# Editing a nanobody against a Sel1 repeat protein from Jiella

The target is a Sel1 repeat family protein from Jiella, and the sequence used may represent a single domain of it. The binder is a 120-residue nanobody (VHH).

Target sequence: MDIQGFLASVENGGAYVEADLLVDLGMRAALGRDGGVDLVSAHMYFNLADRKGAAGAAVYRQDVAQQMTRAEIVQALKAARHWLSLH

Starting nanobody: QVQLQESGGGLVQAGGSLRLSCAASGSILSLYNAGWYRQAPGKQRELVAAIMRLGITDYANSVKGRFTISRDNAANTVYLQMNSLKPEDTAVYYCNVPARKSDDPAREYWGQGTQVTVSS

A model of the two together, with the target as the first chain:
């Protein structure tokens, strides 16, 4: 699931997203489980999971960040802020 | 420029084991996530196993407990150990490194594939 699919899912029916789900979504995005690697989404998911206290999420976020450009990291941070503004 | 080459495929009886290798030109595999995909005739290509740069792994449900992905960053190589092979594991196996987001068009890097055939 990409950033737009995640945001639409939260907006349409989910008021709560558990940290475990966010880690799983980040792993799927980082490892290409849903049709390709999406590091921007992975960073966003791990950032949000870390904010909710998921163990290991900060390490996963750092791992993907080292593979990303600065512009991609800015994009991921904007996506995380957008998600937080909806909740 | 990344060049990926798989090796280690072949014919094996059910219950047997194979170890696939993916070697890359340059040091690219130490810097990025990598994965193994497979495609059987008439089916869509599916992810088998993936490994993050720091060694975190994930697997398709159909191979959990039987397959192990690993990496040797000094050798710039990624491996897939396949144990307890079943006829349904028969496929061409591909190594993959994700495309950089800045590419236009975005390009993933793929090897040519190695055939794995598991007979009953």
């Amino acid at each position: 699931m990409d950033i737009q699919g995640f945001l639409a899912s939260v907006e349409n029916g989910g008021a709560y997203v558990e940290a475990d789900l966010l880690v799983d979504l980040g792993m799927r995005a980082a490892l290409g489980r849903d049709g390709g690697v999406d590091l921007v989404s992975a960073h966003m998911y791990f950032n949000l999971a870390d904010r909710k206290g998921a163990a290991g999420a900060a390490v996963y976020r750092q791992d993907v960040a080292q593979q990303m450009t600065r512009a991609e990291i800015v994009q991921a941070l904007k996506a995380a802020r957008h998600w937080l503004s909806l909740h | 420029q990344v060049q990926l080459q798989e090796s280690g495929g072949g014919l094996v009886q059910a219950g047997g084991s194979l170890r696939l290798s993916c070697a890359a030109s340059g040091s690219i595999l130490s810097l990025y996530n990598a994965g193994w995909y497979r495609q059987a005739p008439g089916k869509q290509r599916e992810l088998v196993a993936a490994i993050m740069r720091l060694g975190i792994t994930d697997y398709a449900n159909s191979v959990k407990g039987r397959f192990t992905i690993s990496r040797d960053n000094a050798a710039n190589t990624v491996y897939l150990q396949m144990n307890s092979l079943k006829p349904e594991d028969t496929a061409v196996y591909y190594c993959n490194v994700p495309a950089r987001k800045s590419d236009d068009p975005a390009r993933e890097y793929w090897g040519q594939g190695t055939q794995v055939t598991v007979s009953s």

The site on the target is mostly helical. It comprises M27, A30, L31, L39, V59, Y60, Q62, D63, V64, Q66, Q67 and E72 in helices, with R33, G36, V37 and T69 in loops. Residues are numbered sequentially along each chain, not by an antibody scheme.

Binding has not been measured, and every structure and outcome here is a computed prediction. All edits are to the nanobody, and each mutant is compared with the parent, meaning the best design up to that point. The first parent is the starting nanobody, which has no reliable placement on the target.

## I51W

The I51W mutant is predicted to underperform the parent. The edit puts a much bulkier aromatic side chain into CDR2, but neither design docks convincingly, so contacts cannot explain the difference. I51 stays.

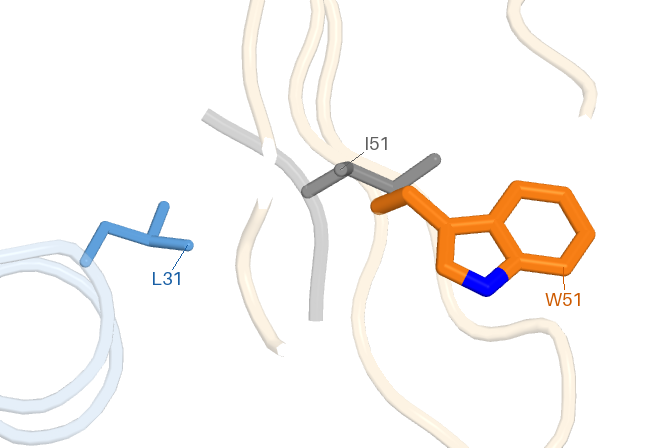
I51W near target L31, with the old side chain in gray, the new one in orange and target residues in blue, as in all close-ups. In every panel, a dashed line is a polar contact in that particular model; a bond that most other predictions lack is treated as absent in the text.

## Y32N and D58L

With Y32N and D58L, modelled binding holds steady. The first edit trades a CDR1 ring for a small amide, and the second replaces a CDR2 acid with a hydrophobic side chain. The binding mode remains unresolved, and neither edit is kept.

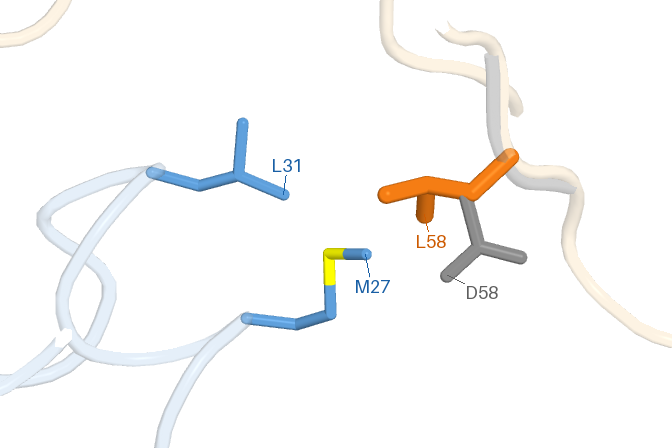
D58L with target M27 and L31, the old binder overlaid on the new pose.

## R53V

The expected effect of R53V on affinity is beneficial. The nanobody now has a defined position on the target, in which V53 in CDR2 hydrogen-bonds through its backbone to target D63 and rests against target Q67. Although arginine might seem a natural partner for the acidic D63, a compact side chain plausibly makes it easier for the loop backbone to approach the helix. This mutant becomes the parent.

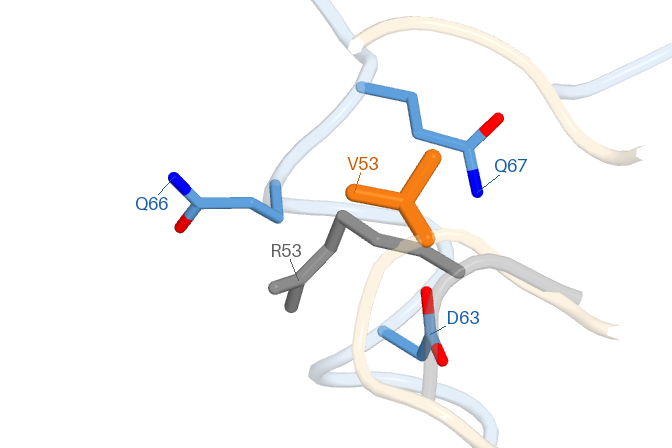
R53V with target D63, Q66 and Q67.

## A106V

With A106V, the modelled complex seems about as tightly bound as before. Neither alanine nor valine at this CDR3 position makes lasting contact with the target, so the added hydrophobic surface appears to go unused. The parent is unchanged.

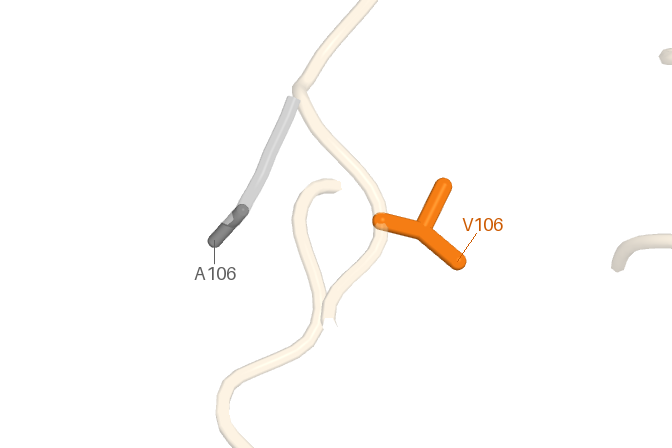
A106V, with the old binder overlaid on the new pose and no target residue near enough to draw.

## L31W and A50P

The predicted grip of the L31W and A50P mutant neither tightens nor loosens. In CDR1, the nanobody's L31 only grazes target Q67, and tryptophan adds just a faint contact with target Q66. In CDR2, proline lies against target L31 as alanine did. Nanobody L47 loses contact with target R33, and nanobody D58 with target M27 and L31, at no evident net cost. Neither edit is carried forward.

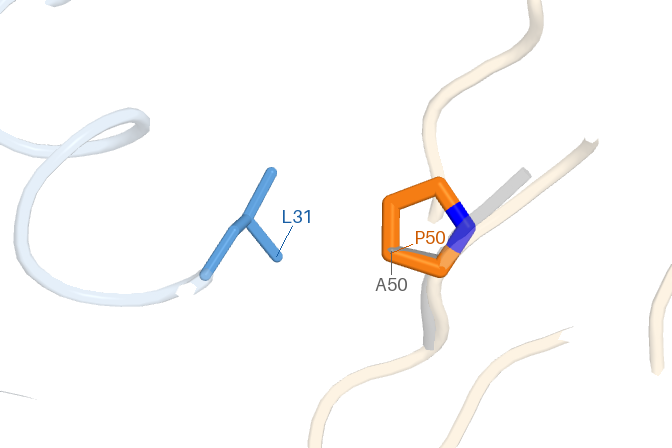
A50P beside target L31.

## P98Y and R100I

The P98Y and R100I mutant falls far below the parent in the prediction. In the parent, both CDR3 residues lie against target V37, and R100 also donates a hydrogen bond to the backbone of target Q67. The mutant has no dependable pose. Tyrosine may crowd the V37 loop, and isoleucine cannot supply the side-chain hydrogen bond, but the two effects are not separated here. Both edits are dropped.

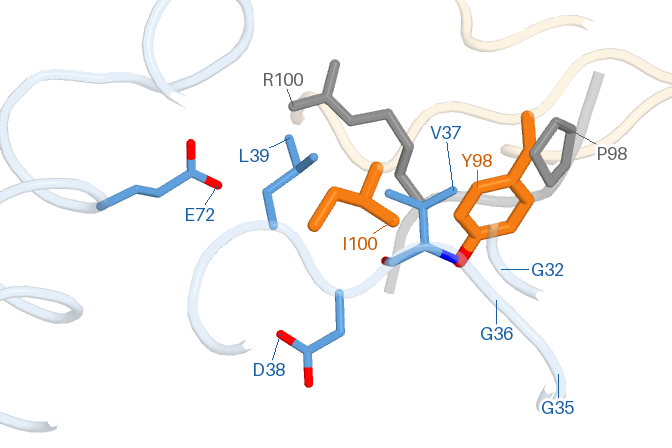
P98Y and R100I overlaid on the earlier design's pose, with target G32, G35, G36, V37, D38, L39 and E72.

## P98I and A106V

With P98I and A106V, predicted binding rises sharply. I98 keeps the proline's contact with target V37, while position 106, previously out of reach, now meets target V37 and L39. CDR3 appears to settle differently: R100 leaves target V37 and forms a salt bridge with target E72, and nanobody E108 comes against V37. A backbone hydrogen bond between nanobody A99 and target V37 is lost, as is the contact of nanobody D58 with target L31.

Because A106V alone made no difference in the same parent, P98I appears necessary for the gain, perhaps because removing the proline ring frees the loop. The valine may still contribute once it can reach the hydrophobic patch. Both edits enter the parent.

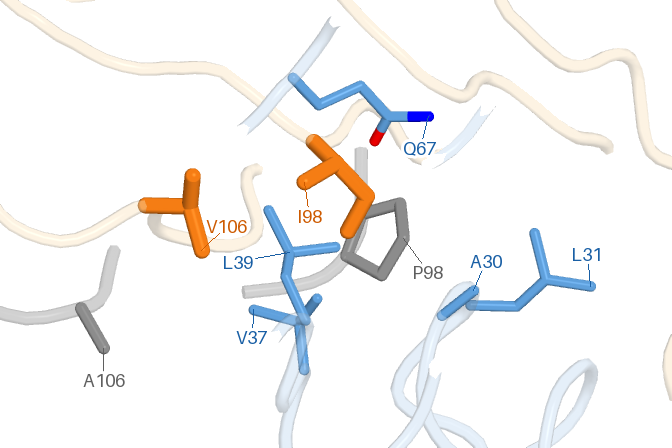
P98I and A106V with target A30, L31, V37, L39 and Q67, the old binder overlaid on the new pose.

## Y32T and G55A

The expected effect of Y32T and G55A on affinity is strongly detrimental. Threonine in CDR1 still contacts target Q67, as tyrosine did, and alanine in CDR2 brushes target D63, as glycine did. Nanobody L54 does lose its contact with target Q66, but this small change hardly explains so large a drop, and neither edit can be singled out. The parent stands.

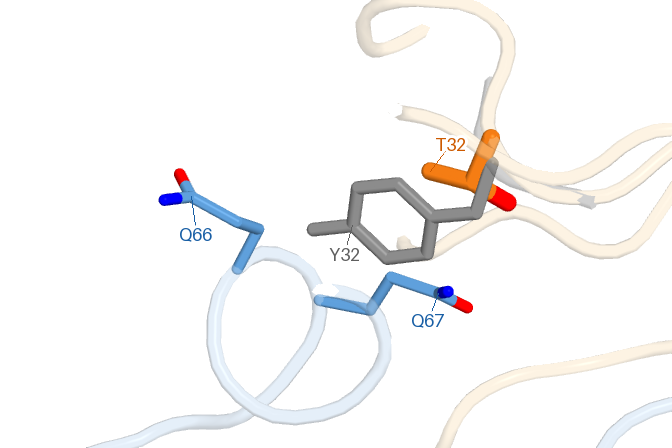
Y32T with target Q66 and Q67.

## R100N

With R100N, the modelled complex seems far more loosely bound. R100 links CDR3 to both the backbone of target Q67 and the carboxylate of target E72, and without it the nanobody has no well-defined position. Asparagine can form hydrogen bonds, but it probably lacks the reach, as well as the charge, to take over this role. R100 is retained.

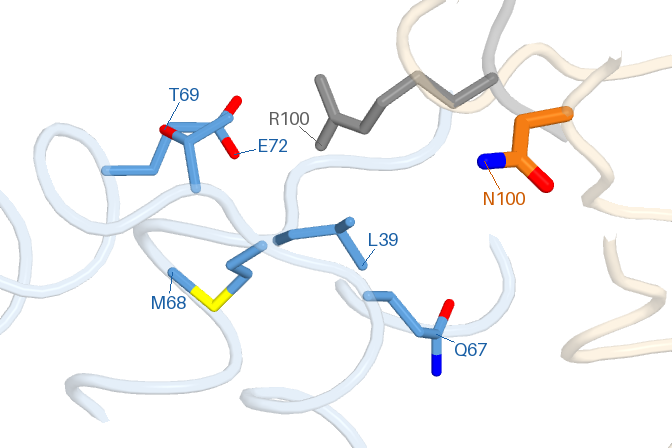
R100N with target L39, Q67, M68, T69 and E72.

## D103T

The predicted grip of the D103T mutant is essentially unchanged. Aspartate and threonine at this CDR3 position both sit against target T69, which suggests that the contact does not depend on a negative charge. The edit is not adopted.

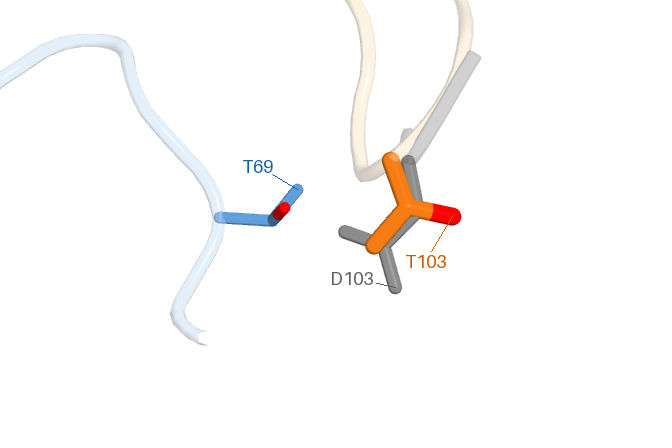
D103T beside target T69.

## I98Y

The I98Y mutant is predicted to underperform the parent by a wide margin. Tyrosine still contacts target V37, but nanobody E108 no longer does, while nanobody D58 regains its contact with target L31. A large ring with a polar tip may fit this spot less well than isoleucine and disturb its neighbours. The result is consistent with the earlier loss in the mutant carrying P98Y. I98 stays.

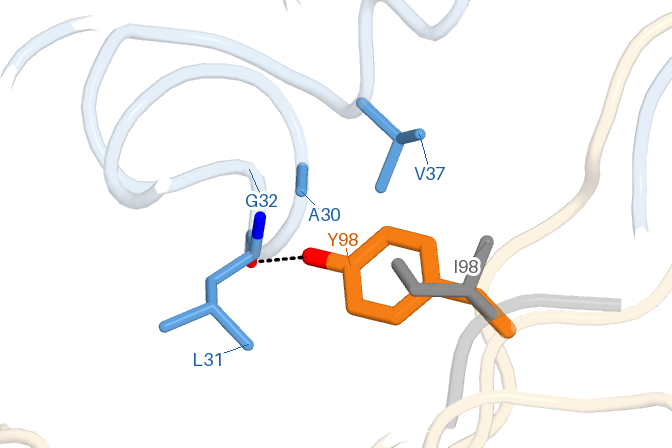
I98Y with target A30, L31, G32 and V37.

## N33T

With N33T, modelled binding rises. N33 in CDR1 hydrogen-bonds to target Q67 and to the backbone of target A30, and lies against target L31. Threonine gives up both bonds and only skims L31 and Q67, but the backbone of nanobody I98 gains a hydrogen bond to Q67. One reading is that the shorter side chain leaves Q67 free to engage CDR3, so a residue with fewer contacts of its own can improve the interface as a whole. This mutant becomes the parent.

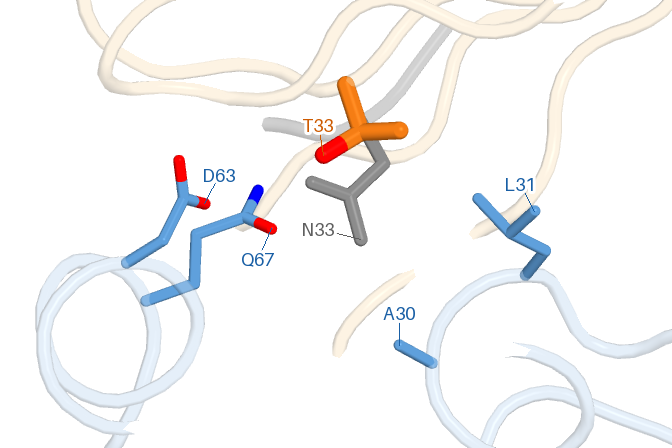
N33T with target A30, L31, D63 and Q67.

## G55N

No effect on affinity is expected from G55N. Asparagine, like glycine, makes only marginal contact with target D63. This CDR2 position can evidently accept a side chain, which hints that Y32T drove the earlier loss alongside G55A. However, asparagine adopts glycine-like backbone angles more readily than alanine does, so the question remains open. G55 is kept.

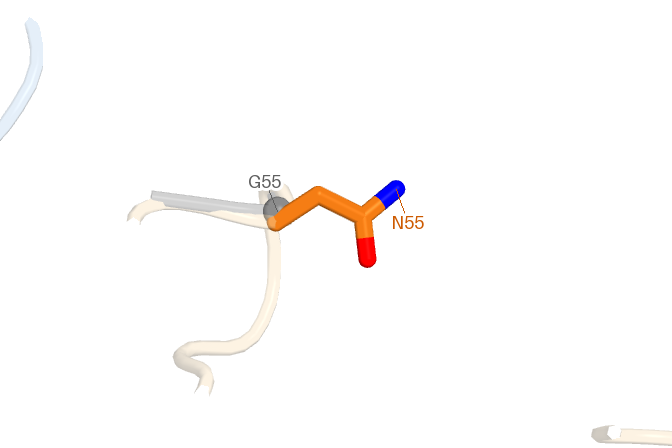
G55N, with no target residue near enough to draw.

## P105R

With P105R, the modelled complex seems much more loosely bound. Neither residue at this CDR3 position contacts the target consistently, and the mutant even gains contacts elsewhere: T33 hydrogen-bonds to target Q67, M52 meets target V64, and the G55 backbone bonds to target D63. The contacts therefore do not explain the loss. Proline may help hold the loop in shape, and it stays in the parent.

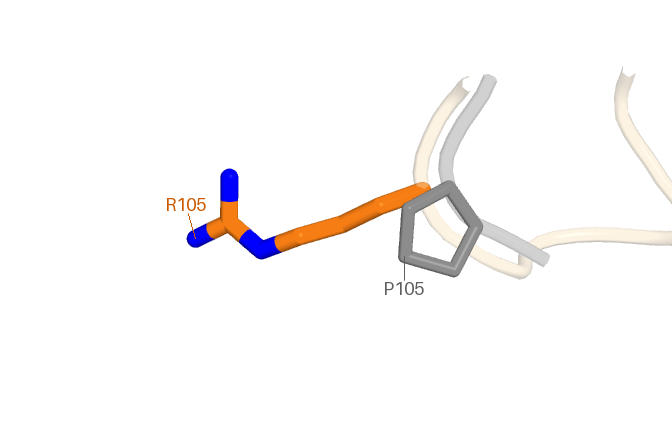
P105R, with no target residue close enough to be shown.

## R100F

The predicted grip of the R100F mutant loosens greatly. Phenylalanine rests against target Q67, but it forms neither the hydrogen bond to that residue's backbone nor the salt bridge with target E72. Taken with R100N, this suggests that neither bulk nor polarity alone replaces a long, positively charged side chain. The edit is discarded.

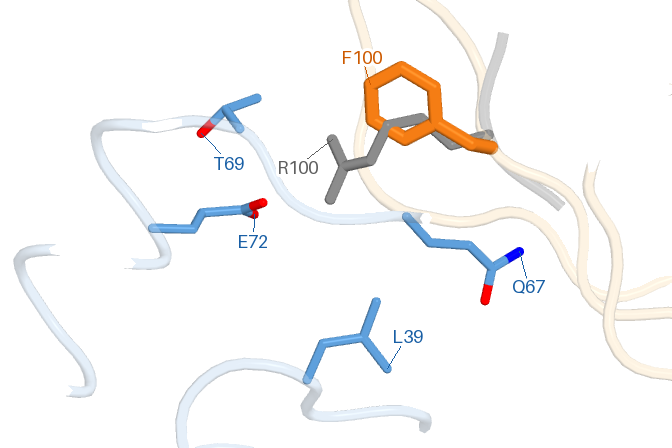
R100F with target L39, Q67, T69 and E72.

## E108D

The E108D mutant matches the parent in the prediction. The shorter acid at this CDR3 position makes only slight contact with target V37, and nanobody V106 also loses touch with V37. These contacts appear to matter little to the overall result. The parent keeps E108.

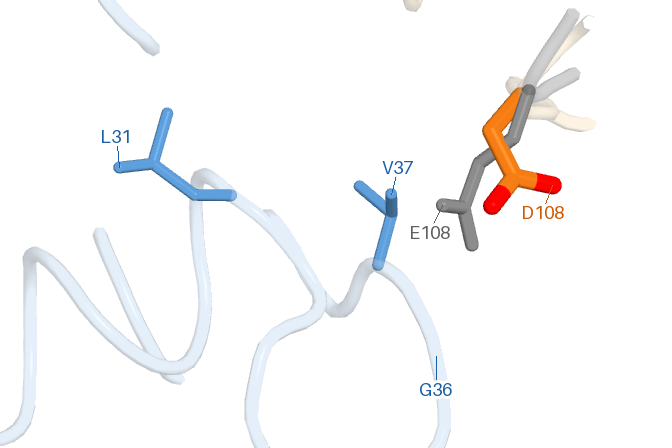
E108D with target L31, G36 and V37.

## I98K

With I98K, predicted binding drops steeply. Lysine still lies against target L31 and V37, but the backbone hydrogen bond from position 98 to target Q67 disappears. Nanobody L47 loses target R33, and E108 loses target V37. Nanobody D58 gains a salt bridge with R33 and a contact with target L31, which do not compensate. Placing a charge between two hydrophobic residues is probably costly, and I98 is retained.

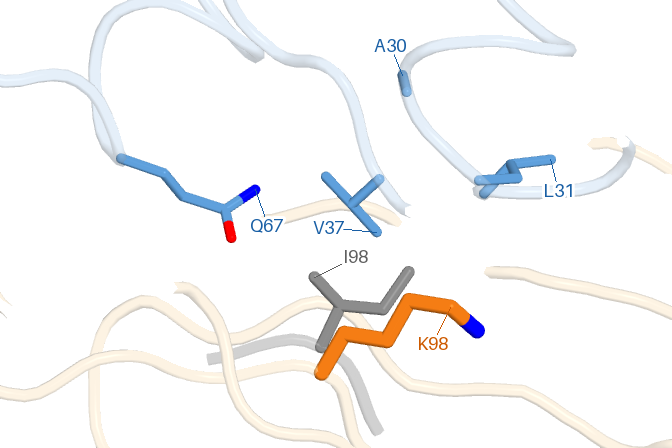
I98K with target A30, L31, V37 and Q67.

## V53W and R100I

The expected effect of V53W and R100I on affinity is severely detrimental. In the parent, V53 lies against target Q66 and Q67 and bonds through its backbone to target D63, while R100 engages target Q67 and E72. The mutant cannot be placed reliably. Tryptophan may be too large at position 53, but other replacements of R100 cause large losses alone, so the cost of V53W is unknown. Neither edit is kept.

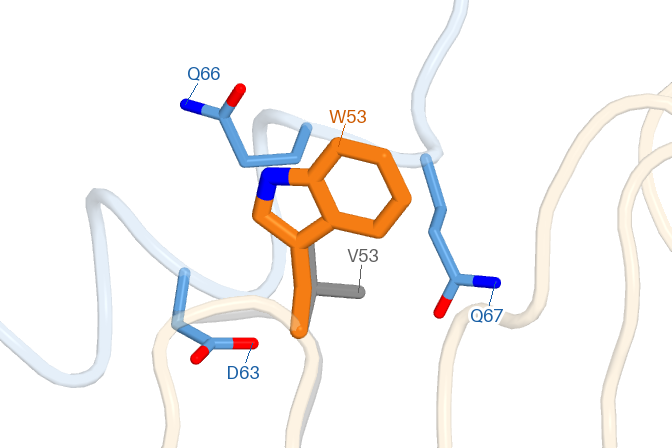
V53W overlaid on the earlier design's pose, with target D63, Q66 and Q67.

## The resulting design

The best design carries N33T, R53V, P98I and A106V. It is predicted to bind far better than the starting nanobody, and its interface is modelled with confidence.

Final nanobody: QVQLQESGGGLVQAGGSLRLSCAASGSILSLYTAGWYRQAPGKQRELVAAIMVLGITDYANSVKGRFTISRDNAANTVYLQMNSLKPEDTAVYYCNVIARKSDDPVREYWGQGTQVTVSS

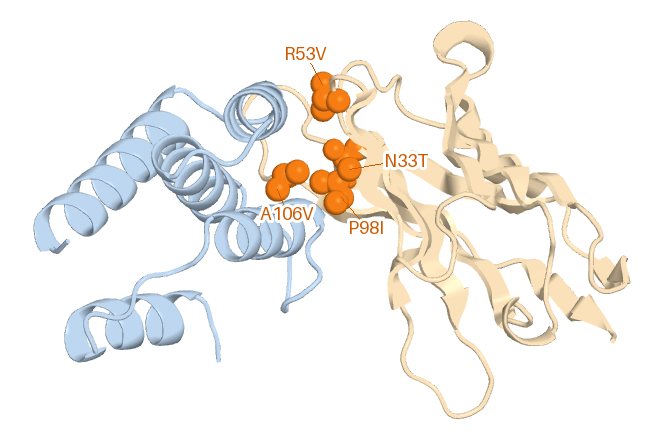
The whole final complex, with the target in pale blue, the nanobody in pale orange and the side chains that differ from the start as orange spheres.

## What the predictions favor against this target

The predictions favor a binder that engages the helix bearing D63 and Q67 through backbone hydrogen bonds. Nanobody V53 and L54 bond in this way to target D63, and nanobody L31 and I98 to target Q67. Compact side chains appear to help, with valine preferred to arginine at position 53 and threonine to asparagine at position 33. Around them, nanobody M52, L54 and I56 cover target M27, V59, Y60, Q62, D63 and Q66, while A50 meets target L31 and framework L47 meets target R33.

CDR3 holds the clearest preferences. Position 98 favors a branched, aliphatic side chain against target L31 and V37, and position 100 favors arginine, which reaches both target E72 and the Q67 backbone. V106 adds hydrophobic contact with V37, although it brings no predicted gain as a lone edit. Nanobody positions 55, 103 and 108 tolerate the small polar or acidic replacements tried singly.

The changes to avoid are tyrosine or lysine at position 98, any loss of R100, and arginine in place of P105, even though that proline lies outside the interface. The pairing of Y32T with G55A is also disfavored, as is I51W on the less certain evidence of designs without a defined pose.